The surface this antibody covers is made mostly of helices and a short loop, where charged side chains lie among leucine, isoleucine and methionine. It belongs to our target, an XRE family transcriptional regulator from Morganellaceae.

The target sequence, possibly one domain of the protein: MQSSDRLRIEREKLGLTQIEIAKTCGVSYRTYCDYEAGKTEPKASFFAQLDEMGADVLFILTGQYSAKSNISVEEQKLIENYRAMSEESRLNMQAVGNVFAQSTSGKRIKNG

The starting antibody Fv: VH: QVQLQESGPGLVKPSETLSLTCTVSGFSLKFKPVHWVRQAPGKGLEWLGVILSRGSTNYNTPFTSRLTISVDTSKNQFSLKLSSVTAADTAVYYCARLLTMGGDHWGQGTLVTVSS VL: EIVLTQSPDFQSVTPKEKVTITCRASQSVGNSLHWYQQKPDQSPKLLIKHASQSLSGIPSRFSGSGSGTDFTLTINSLEAEDAATYYCQQDKGLSRTFGQGTKLEIK

The two are predicted to dock like this:
């Protein structure tokens, strides 16, 4: 799968037609179609616009999803809450999280 | 599980401005296109316009002088305003996300009647 | 503006028979032509995208064909639940347009 194919995938995830994404990013329709056909490569500023719109630019360029794409809605909410906490609360959450994670990773029977 | 729901007054007087809100729920859809489509009773579907990912708009030609589509990202709400309405603007109004990877998502529609 | 003209406007059809609905564009739309079904008091439902691409959850009896200016929606074995109005819709340009609709009723 080429980067031009991954560009098309990300455009479709955004819900934009080729002419719509061209308009939104300030390139001609022909120019954008050439990008998806693999005839020319977009400038860095074009990818910056895609990133601002929520496209996974790392996936487009490399085939690997960004960390943002790999976290669940549940995980995102947890991260957002953590970042909104005071420093003291964050330290407490780290301590609690560490205890729970150690308990899970040590799944050997302790009461046996 | 994107959901869209239209809301607004069901009755608007002629010459006034029709104003509708589309509330999106599920997760943040900031920067995602939202379309407006209407259907007069007993008639076909009519695309009105779209607000695109960066806030630019495309309007159906007959509506360019009367239609404004906007977004309030703090409320996850999209707005439609249609000025100088007449009885011909009586319709069910839909907001929708069209042709995403998972298909379409449409609101249930809201009837707006233009009458004295 | 790209005008989409559907044919027929209305058709009364017998269950189990094959039904075809056509959509003609006033200028080429490539494969940027999509088909919708709308049952009374319901929102439109996407059936076929990009002229011929099927969608998950849509019965296989629905198929689409064509490119450029001439498009066809086919229902191979009509079911009673297929009584609805069908629309083609194009998004080749910045303005989207719908055809005028084709109403199917069951005899």
């Amino acid at each position: 799968m080429q980067s031009s194919d991954r560009l098309r995938i990300e455009r479709e995830k955004l819900g934009l037609t080729q002419i719509e994404i061209a308009k939104t990013c300030g390139v001609s329709y022909r120019t954008y179609c050439d990008y998806e056909a693999g005839k020319t490569e977009p400038k860095a500023s074009f990818f910056a616009q895609l990133d601002e719109m929520g496209a996974d630019v790392l996936f487009i360029l490399t085939g690997q999803y960004s960390a943002k794409s790999n976290i669940s809605v549940e995980e995102q909410k947890l991260i957002e809450n953590y970042r909104a906490m005071s420093e003291e609360s964050r330290l407490n959450m780290q301590a609690v999280g560490n205890v729970f994670a150690q308990s899970t990773s040590g799944k050997r029977i302790k009461n046996g | 599980q994107v959901q869209l729901q239209e809301s607004g007054p069901g009755l608007v007087k002629p010459s006034e401005t029709l104003s509708l809100t589309c509330t999106v729920s599920g997760f943040s859809l900031k920067f995602k296109p939202v379309h407006w489509v209407r259907q007069a009773p007993g008639k076909g579907l009519e695309w009105l316009g779209v607000i695109l990912s960066r806030g630019s708009t495309n309007y159906n030609t007959p509506f360019t002088s009367r239609l404004t589509i906007s977004v309030d990202t703090s409320k996850n709400q999209f707005s439609l305003k249609l000025s100088s309405v007449t009885a011909a603007d009586t319709a069910v109004y839909y907001c929708a996300r069209l042709l995403t990877m998972g298909g379409d998502h449409w609101g249930q529609g809201t009837l707006v009647t233009v009458s004295s | 503006e790209i005008v989409l003209t559907q044919s027929p406007d209305f058709q009364s059809v017998t269950p189990k028979e094959k039904v075809t609905i056509t959509c003609r564009a006033s200028q080429s739309v490539g494969n940027s032509l999509h088909w919708y079904q709308q049952k009374p008091d319901q929102s439109p439902k996407l059936l076929i995208k990009h002229a011929s691409q099927s969608l998950s959850g849509i019965p296989s009896r629905f198929s689409g064909s064509g490119s450029g200016t001439d498009f066809t929606l086919t229902i191979n074995s009509l079911e009673a639940e297929d009584a609805a109005t069908y629309y083609c819709q194009q998004d080749k340009g910045l303005s989207r347009t719908f055809g005028q609709g084709t109403k199917l009723e069951i005899k």

All the structures and binding effects here were computed, and none was measured. Antibody residues are labelled heavy or light and numbered sequentially along each chain.

## Mutant 1

Heavy L29G/T100L with light S95L was predicted to destabilize the complex severely against the starting design, our first baseline. Heavy Thr100 had only grazed target Glu12 and Gly15, and the other two residues had no steady contact. The mutant could not be placed reliably, which those sparse contacts do not explain.

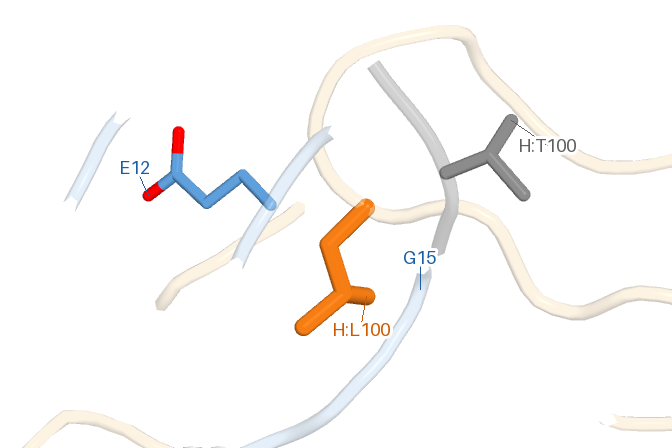
Heavy T100L overlaid on the baseline pose near target Glu12 and Gly15, with the old side chain gray, the new one orange and target residues blue. Throughout, dashed lines are the polar contacts of just the one model drawn; some don't hold up in repeat predictions, and the text doesn't count them.

## Mutant 2

With heavy S53R/R54H and light R96H, the antibody was far less likely to bind, by the model. Heavy Ser53 had rested on target Met53, while heavy Arg54 and light Arg96 formed salt bridges to target Glu52 and Glu20, respectively. Histidine is shorter than arginine and mostly neutral, so losing those bridges may be why no dependable pose emerged.

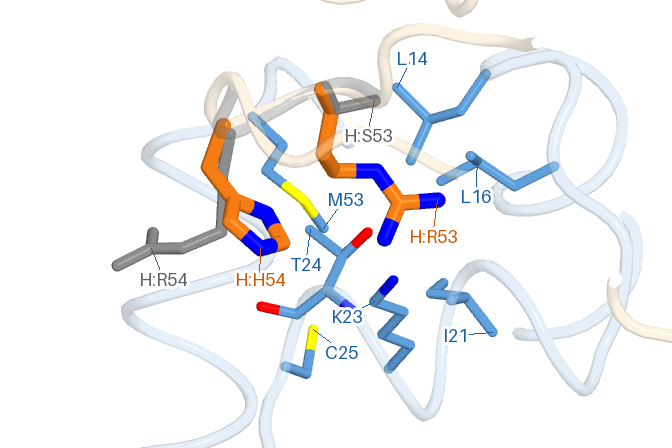
Heavy S53R/R54H overlaid on the baseline pose near target Thr24 and Met53.

## Mutant 3

Heavy S56I with light G93S was predicted to boost binding and became the baseline. In CDR-H2, heavy Ser56 had only brushed target Lys23 and Thr24. Isoleucine packed against both, plausibly because even these polar residues offer nonpolar carbon surfaces. Light residue 93 still just skimmed target Ile19.

Elsewhere, heavy Lys32 gained a hydrogen bond to the backbone of target Lys13, and heavy Arg54 gained one to target Gln49. Neither mutation can take sole credit.

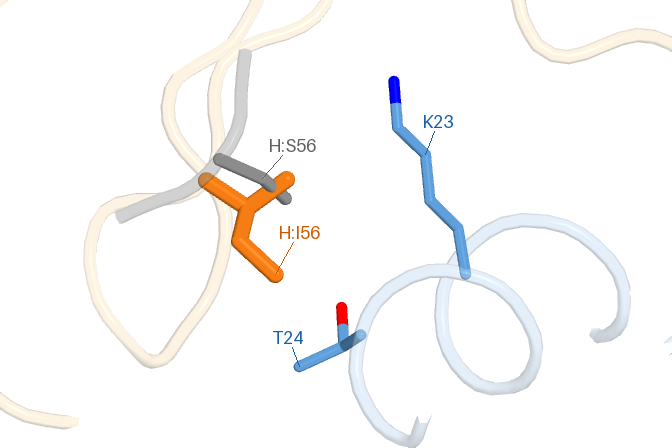
Heavy S56I beside target Lys23 and Thr24.

## Mutant 4

Light D91P/R96S sharply diminished predicted binding. Within CDR-L3, Asp91 had lain against target Thr17 and Arg96 had paired with target Glu20. Serine cannot supply that charge, and proline restricts the loop's backbone, so either could explain why the model found no settled pose.

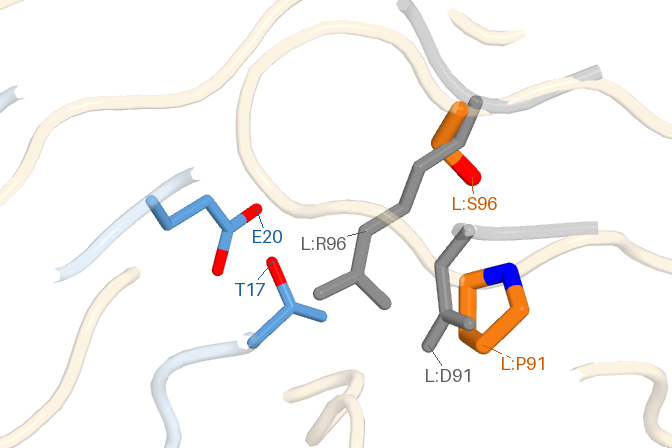
Light D91P/R96S overlaid on the baseline pose near target Thr17 and Glu20.

## Mutant 5

The model predicted a large destabilization for light D91N/L94D. Light Leu94 had spanned target Ile19, Glu20 and Lys23, but aspartate kept only Ile19, perhaps because it is less hydrophobic and repels the glutamate. Light Asn91 made only glancing contact with target Gly15 and Thr17. The antibody also shifted, pulling heavy Lys32 and Ser53 from their contacts.

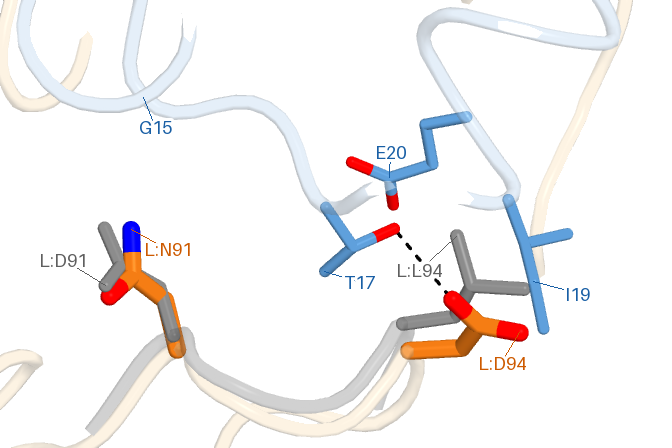
Light D91N/L94D near target Thr17, Ile19 and Glu20, with the baseline overlaid on the mutant's pose.

## Mutant 6

Heavy K32N with light S93N/R96P made binding much less likely, by the model, and left the pose unresolved. Heavy Lys32 had engaged target Lys13 and Leu14, whereas light Ser93 was peripheral. Proline cannot bridge to target Glu20, making light R96P a reasonable suspect, though it was not isolated.

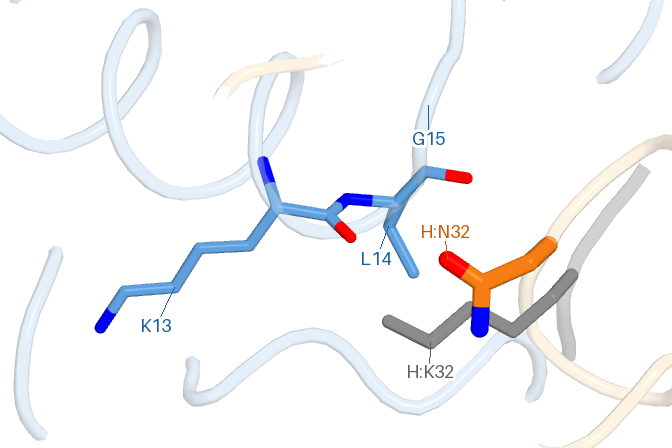
Heavy K32N overlaid on the baseline pose near target Lys13, Leu14 and Gly15.

## Mutant 7

Heavy S53N/M101I with light R96Y was predicted to diminish binding greatly, and gave no trustworthy pose. Heavy Ser53 had contacted target Met53, and heavy Met101 had lain along target Glu12 and Lys13. Tyrosine offers target Glu20 bulk and a hydroxyl but no positive charge, again suggesting that the charge mattered.

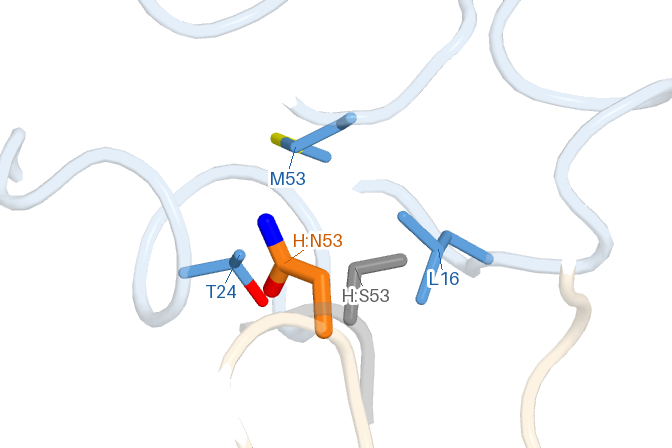
Heavy S53N overlaid on the baseline pose near target Leu16, Thr24 and Met53.

## Mutant 8

Heavy L98T/M101I/G103I, all in CDR-H3, was predicted to stabilize the complex and became the baseline. Heavy Thr98 settled against target Gly15, which leucine had only grazed. Glycine leaves its backbone exposed, and a compact neighbour may fit there more closely. Heavy Ile101 kept target Glu12 but lost Lys13, and heavy Ile103 made no lasting contact.

Heavy Phe27 now reached target Val73, heavy Pro33 moved from target Leu16 to Gly15, and heavy Leu52 took up that leucine. Heavy Lys32 and Ser53 lost some packing, so the gain may reflect an overall resettling.

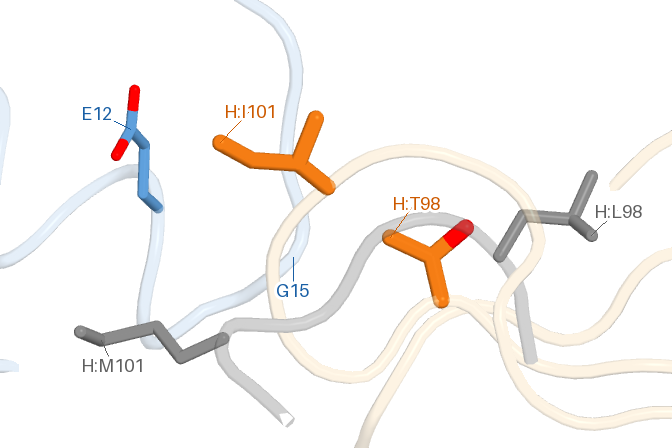
Heavy L98T/M101I near target Glu12 and Gly15, with the preceding design overlaid on the mutant's pose.

## Mutant 9

Heavy P33L/R54K with light H50N strongly destabilized the modelled complex, leaving no reliable pose. Heavy Arg54 had hydrogen-bonded to target Gln49 and the Thr24 backbone while bridging to Glu52. Lysine keeps the charge but lacks the broad guanidinium group that can serve all those partners. Leucine replacing heavy Pro33 might also have crowded target Gly15; light His50 had hardly reached target Glu12.

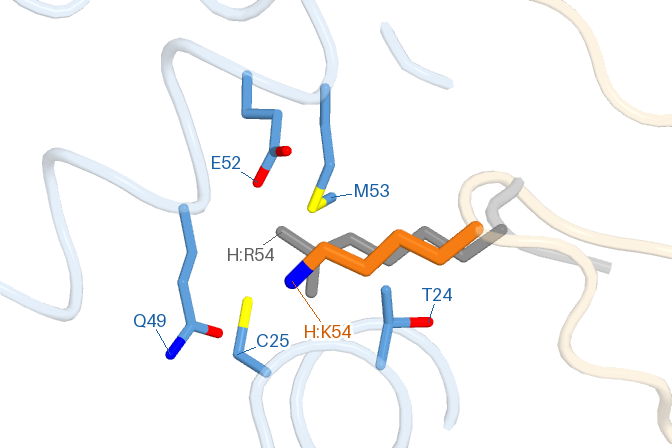
Heavy R54K with target Thr24, Gln49 and Glu52.

## Mutant 10

By the model, heavy F27W/P33S/R54L was far less likely to bind, and its placement was uncertain. Leucine can make none of heavy Arg54's polar side-chain contacts. However, the residues facing target Val73 and Gly15 changed too, so the blame may be shared.

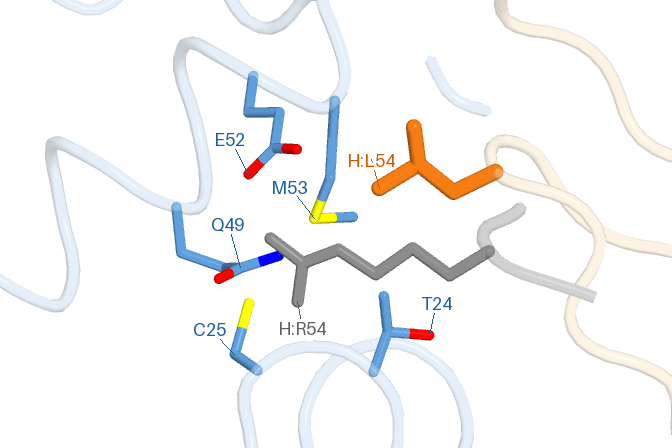
Heavy R54L with target Thr24, Gln49 and Glu52.

## Mutant 11

Predicted binding diminished with heavy F27I/K30S/T98Y. Heavy Ile27 lost the ring's contact with target Val73, heavy Ser30 lost lysine's hydrogen bond to the target Gly54 backbone, and heavy Tyr98 only skimmed target Gly15. These small losses probably added up.

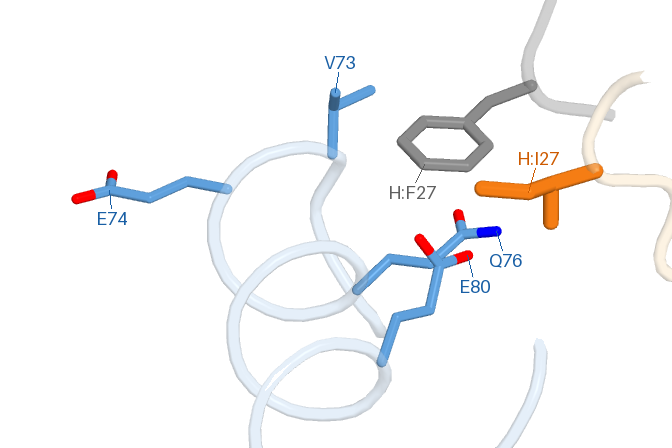
Heavy F27I near target Val73 and Gln76.

## Mutant 12

Heavy F27Y/L29S/N58W left predicted binding about unchanged, so the baseline stayed. Heavy Trp58 traded asparagine's hydrogen bond to target Lys23 for packing, and heavy Thr57 lost its backbone bond there. Contacts from heavy residues 27 and 29 to target Val73 faded. Either the tryptophan compensated, or those contacts contributed little.

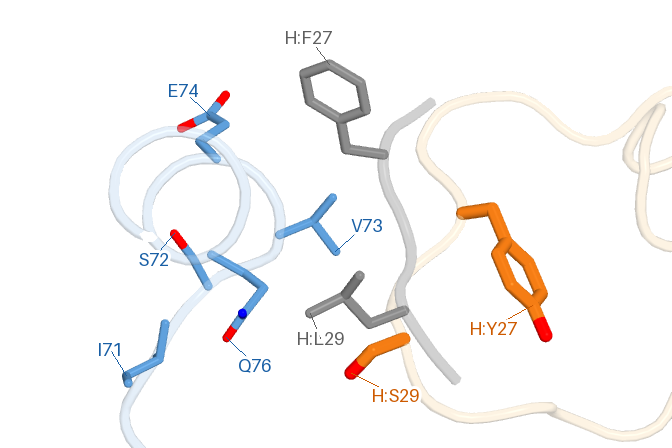
Heavy F27Y/L29S near target Val73 and Gln76.

## Mutant 13

Heavy F27Y/K32F/V50T was about as likely to bind as the baseline, by the model, and was not kept. Heavy Tyr27 held on to target Val73, and heavy residue 50 remained marginal at target Glu20. Heavy Phe32 lost the bond to the target Lys13 backbone, but heavy Lys30 gained one to the target Leu14 backbone, possibly an even exchange.

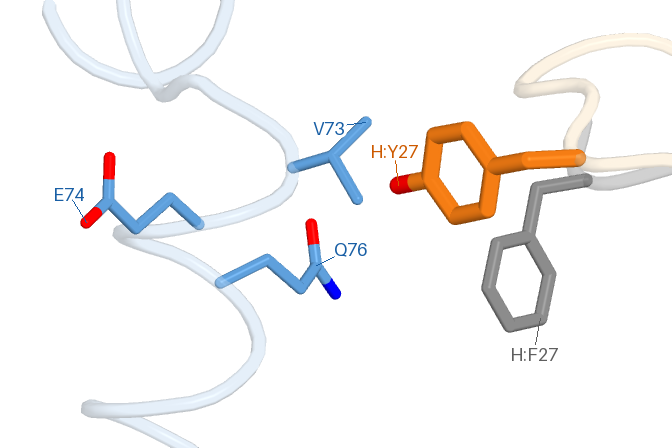
Heavy F27Y near target Val73, Glu74 and Gln76.

## Mutant 14

Heavy S53N/I56S with light R96K was predicted to destabilize the complex. Light Lys96 preserved the salt bridge to target Glu20, and a defined pose survived, unlike with the earlier replacements there. But heavy Ser56 gave up isoleucine's packing against target Lys23 and Thr24, a plausible cost, and heavy Asn53 made only faint contacts.

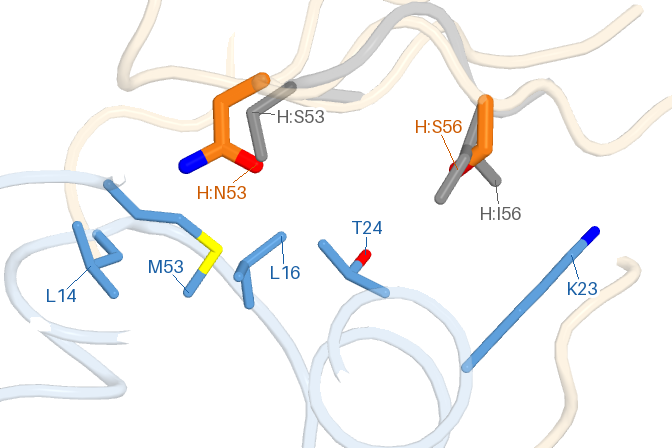
Heavy S53N/I56S near target Leu16, Lys23, Thr24 and Met53.

## Mutant 15

Heavy V34S/S53Q/L99E boosted predicted binding and was carried forward. Where serine had only brushed the surface, heavy Gln53 hydrogen-bonded to the backbone of target Leu14 and nestled against target Leu16 and Met53. Glutamine is one carbon longer than asparagine, which may have supplied the reach. Heavy Ser34 had no steady contact and heavy Glu99 only glancing ones, though either may have contributed.

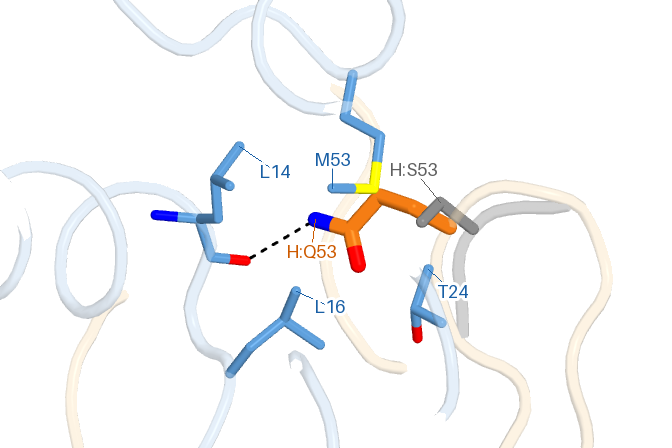
Heavy S53Q with target Leu14, Leu16 and Met53.

## Mutant 16

Heavy P33S/R54M with light D91S was predicted to diminish binding drastically, and no clear pose remained. Methionine might mimic heavy Arg54's packing, but not its hydrogen bonds or its salt bridge to target Glu52. The residues lying against target Gly15 and Thr17 were also replaced, so the cause was not isolated.

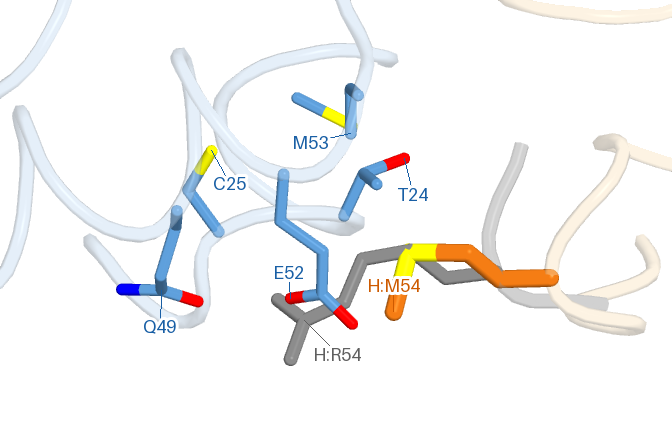
Heavy R54M overlaid on the baseline pose near target Thr24, Gln49 and Glu52.

## What the predictions favored

The best design was mutant 15, far more likely to bind than the start, by the model. It carried heavy V34S/S53Q/S56I/L98T/L99E/M101I/G103I and light G93S.

Its sequence: VH: QVQLQESGPGLVKPSETLSLTCTVSGFSLKFKPSHWVRQAPGKGLEWLGVILQRGITNYNTPFTSRLTISVDTSKNQFSLKLSSVTAADTAVYYCARTETIGIDHWGQGTLVTVSS VL: EIVLTQSPDFQSVTPKEKVTITCRASQSVGNSLHWYQQKPDQSPKLLIKHASQSLSGIPSRFSGSGSGTDFTLTINSLEAEDAATYYCQQDKSLSRTFGQGTKLEIK

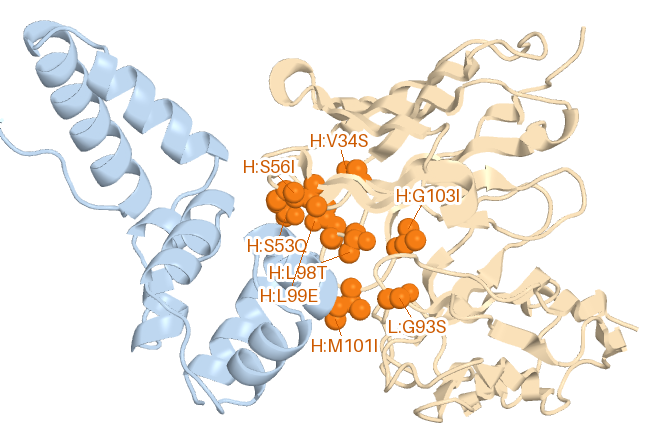
The final complex, with the target pale blue, the antibody pale orange and side chains that differ from the start as orange spheres.

The predictions favored two positive anchors: light Arg96 facing target Glu20, and heavy Arg54 joining target Thr24, Gln49 and Glu52. Around them, they favored hydrophobic side chains at light 94 and heavy 56, along the target helix from Ile19 to Thr24. Near the target's loop, they favored a long hydrogen-bonding side chain at heavy 53, and compact heavy Pro33 and Thr98 against target Gly15.

Because mutations always came in groups, these preferences remain inferences. Heavy 27, 32 and 58 tolerated some aromatic replacements. The changes to avoid, by the model, were removing either anchor's charge, assuming lysine could stand in for heavy Arg54, and putting an acid at light 94, beside target Glu20.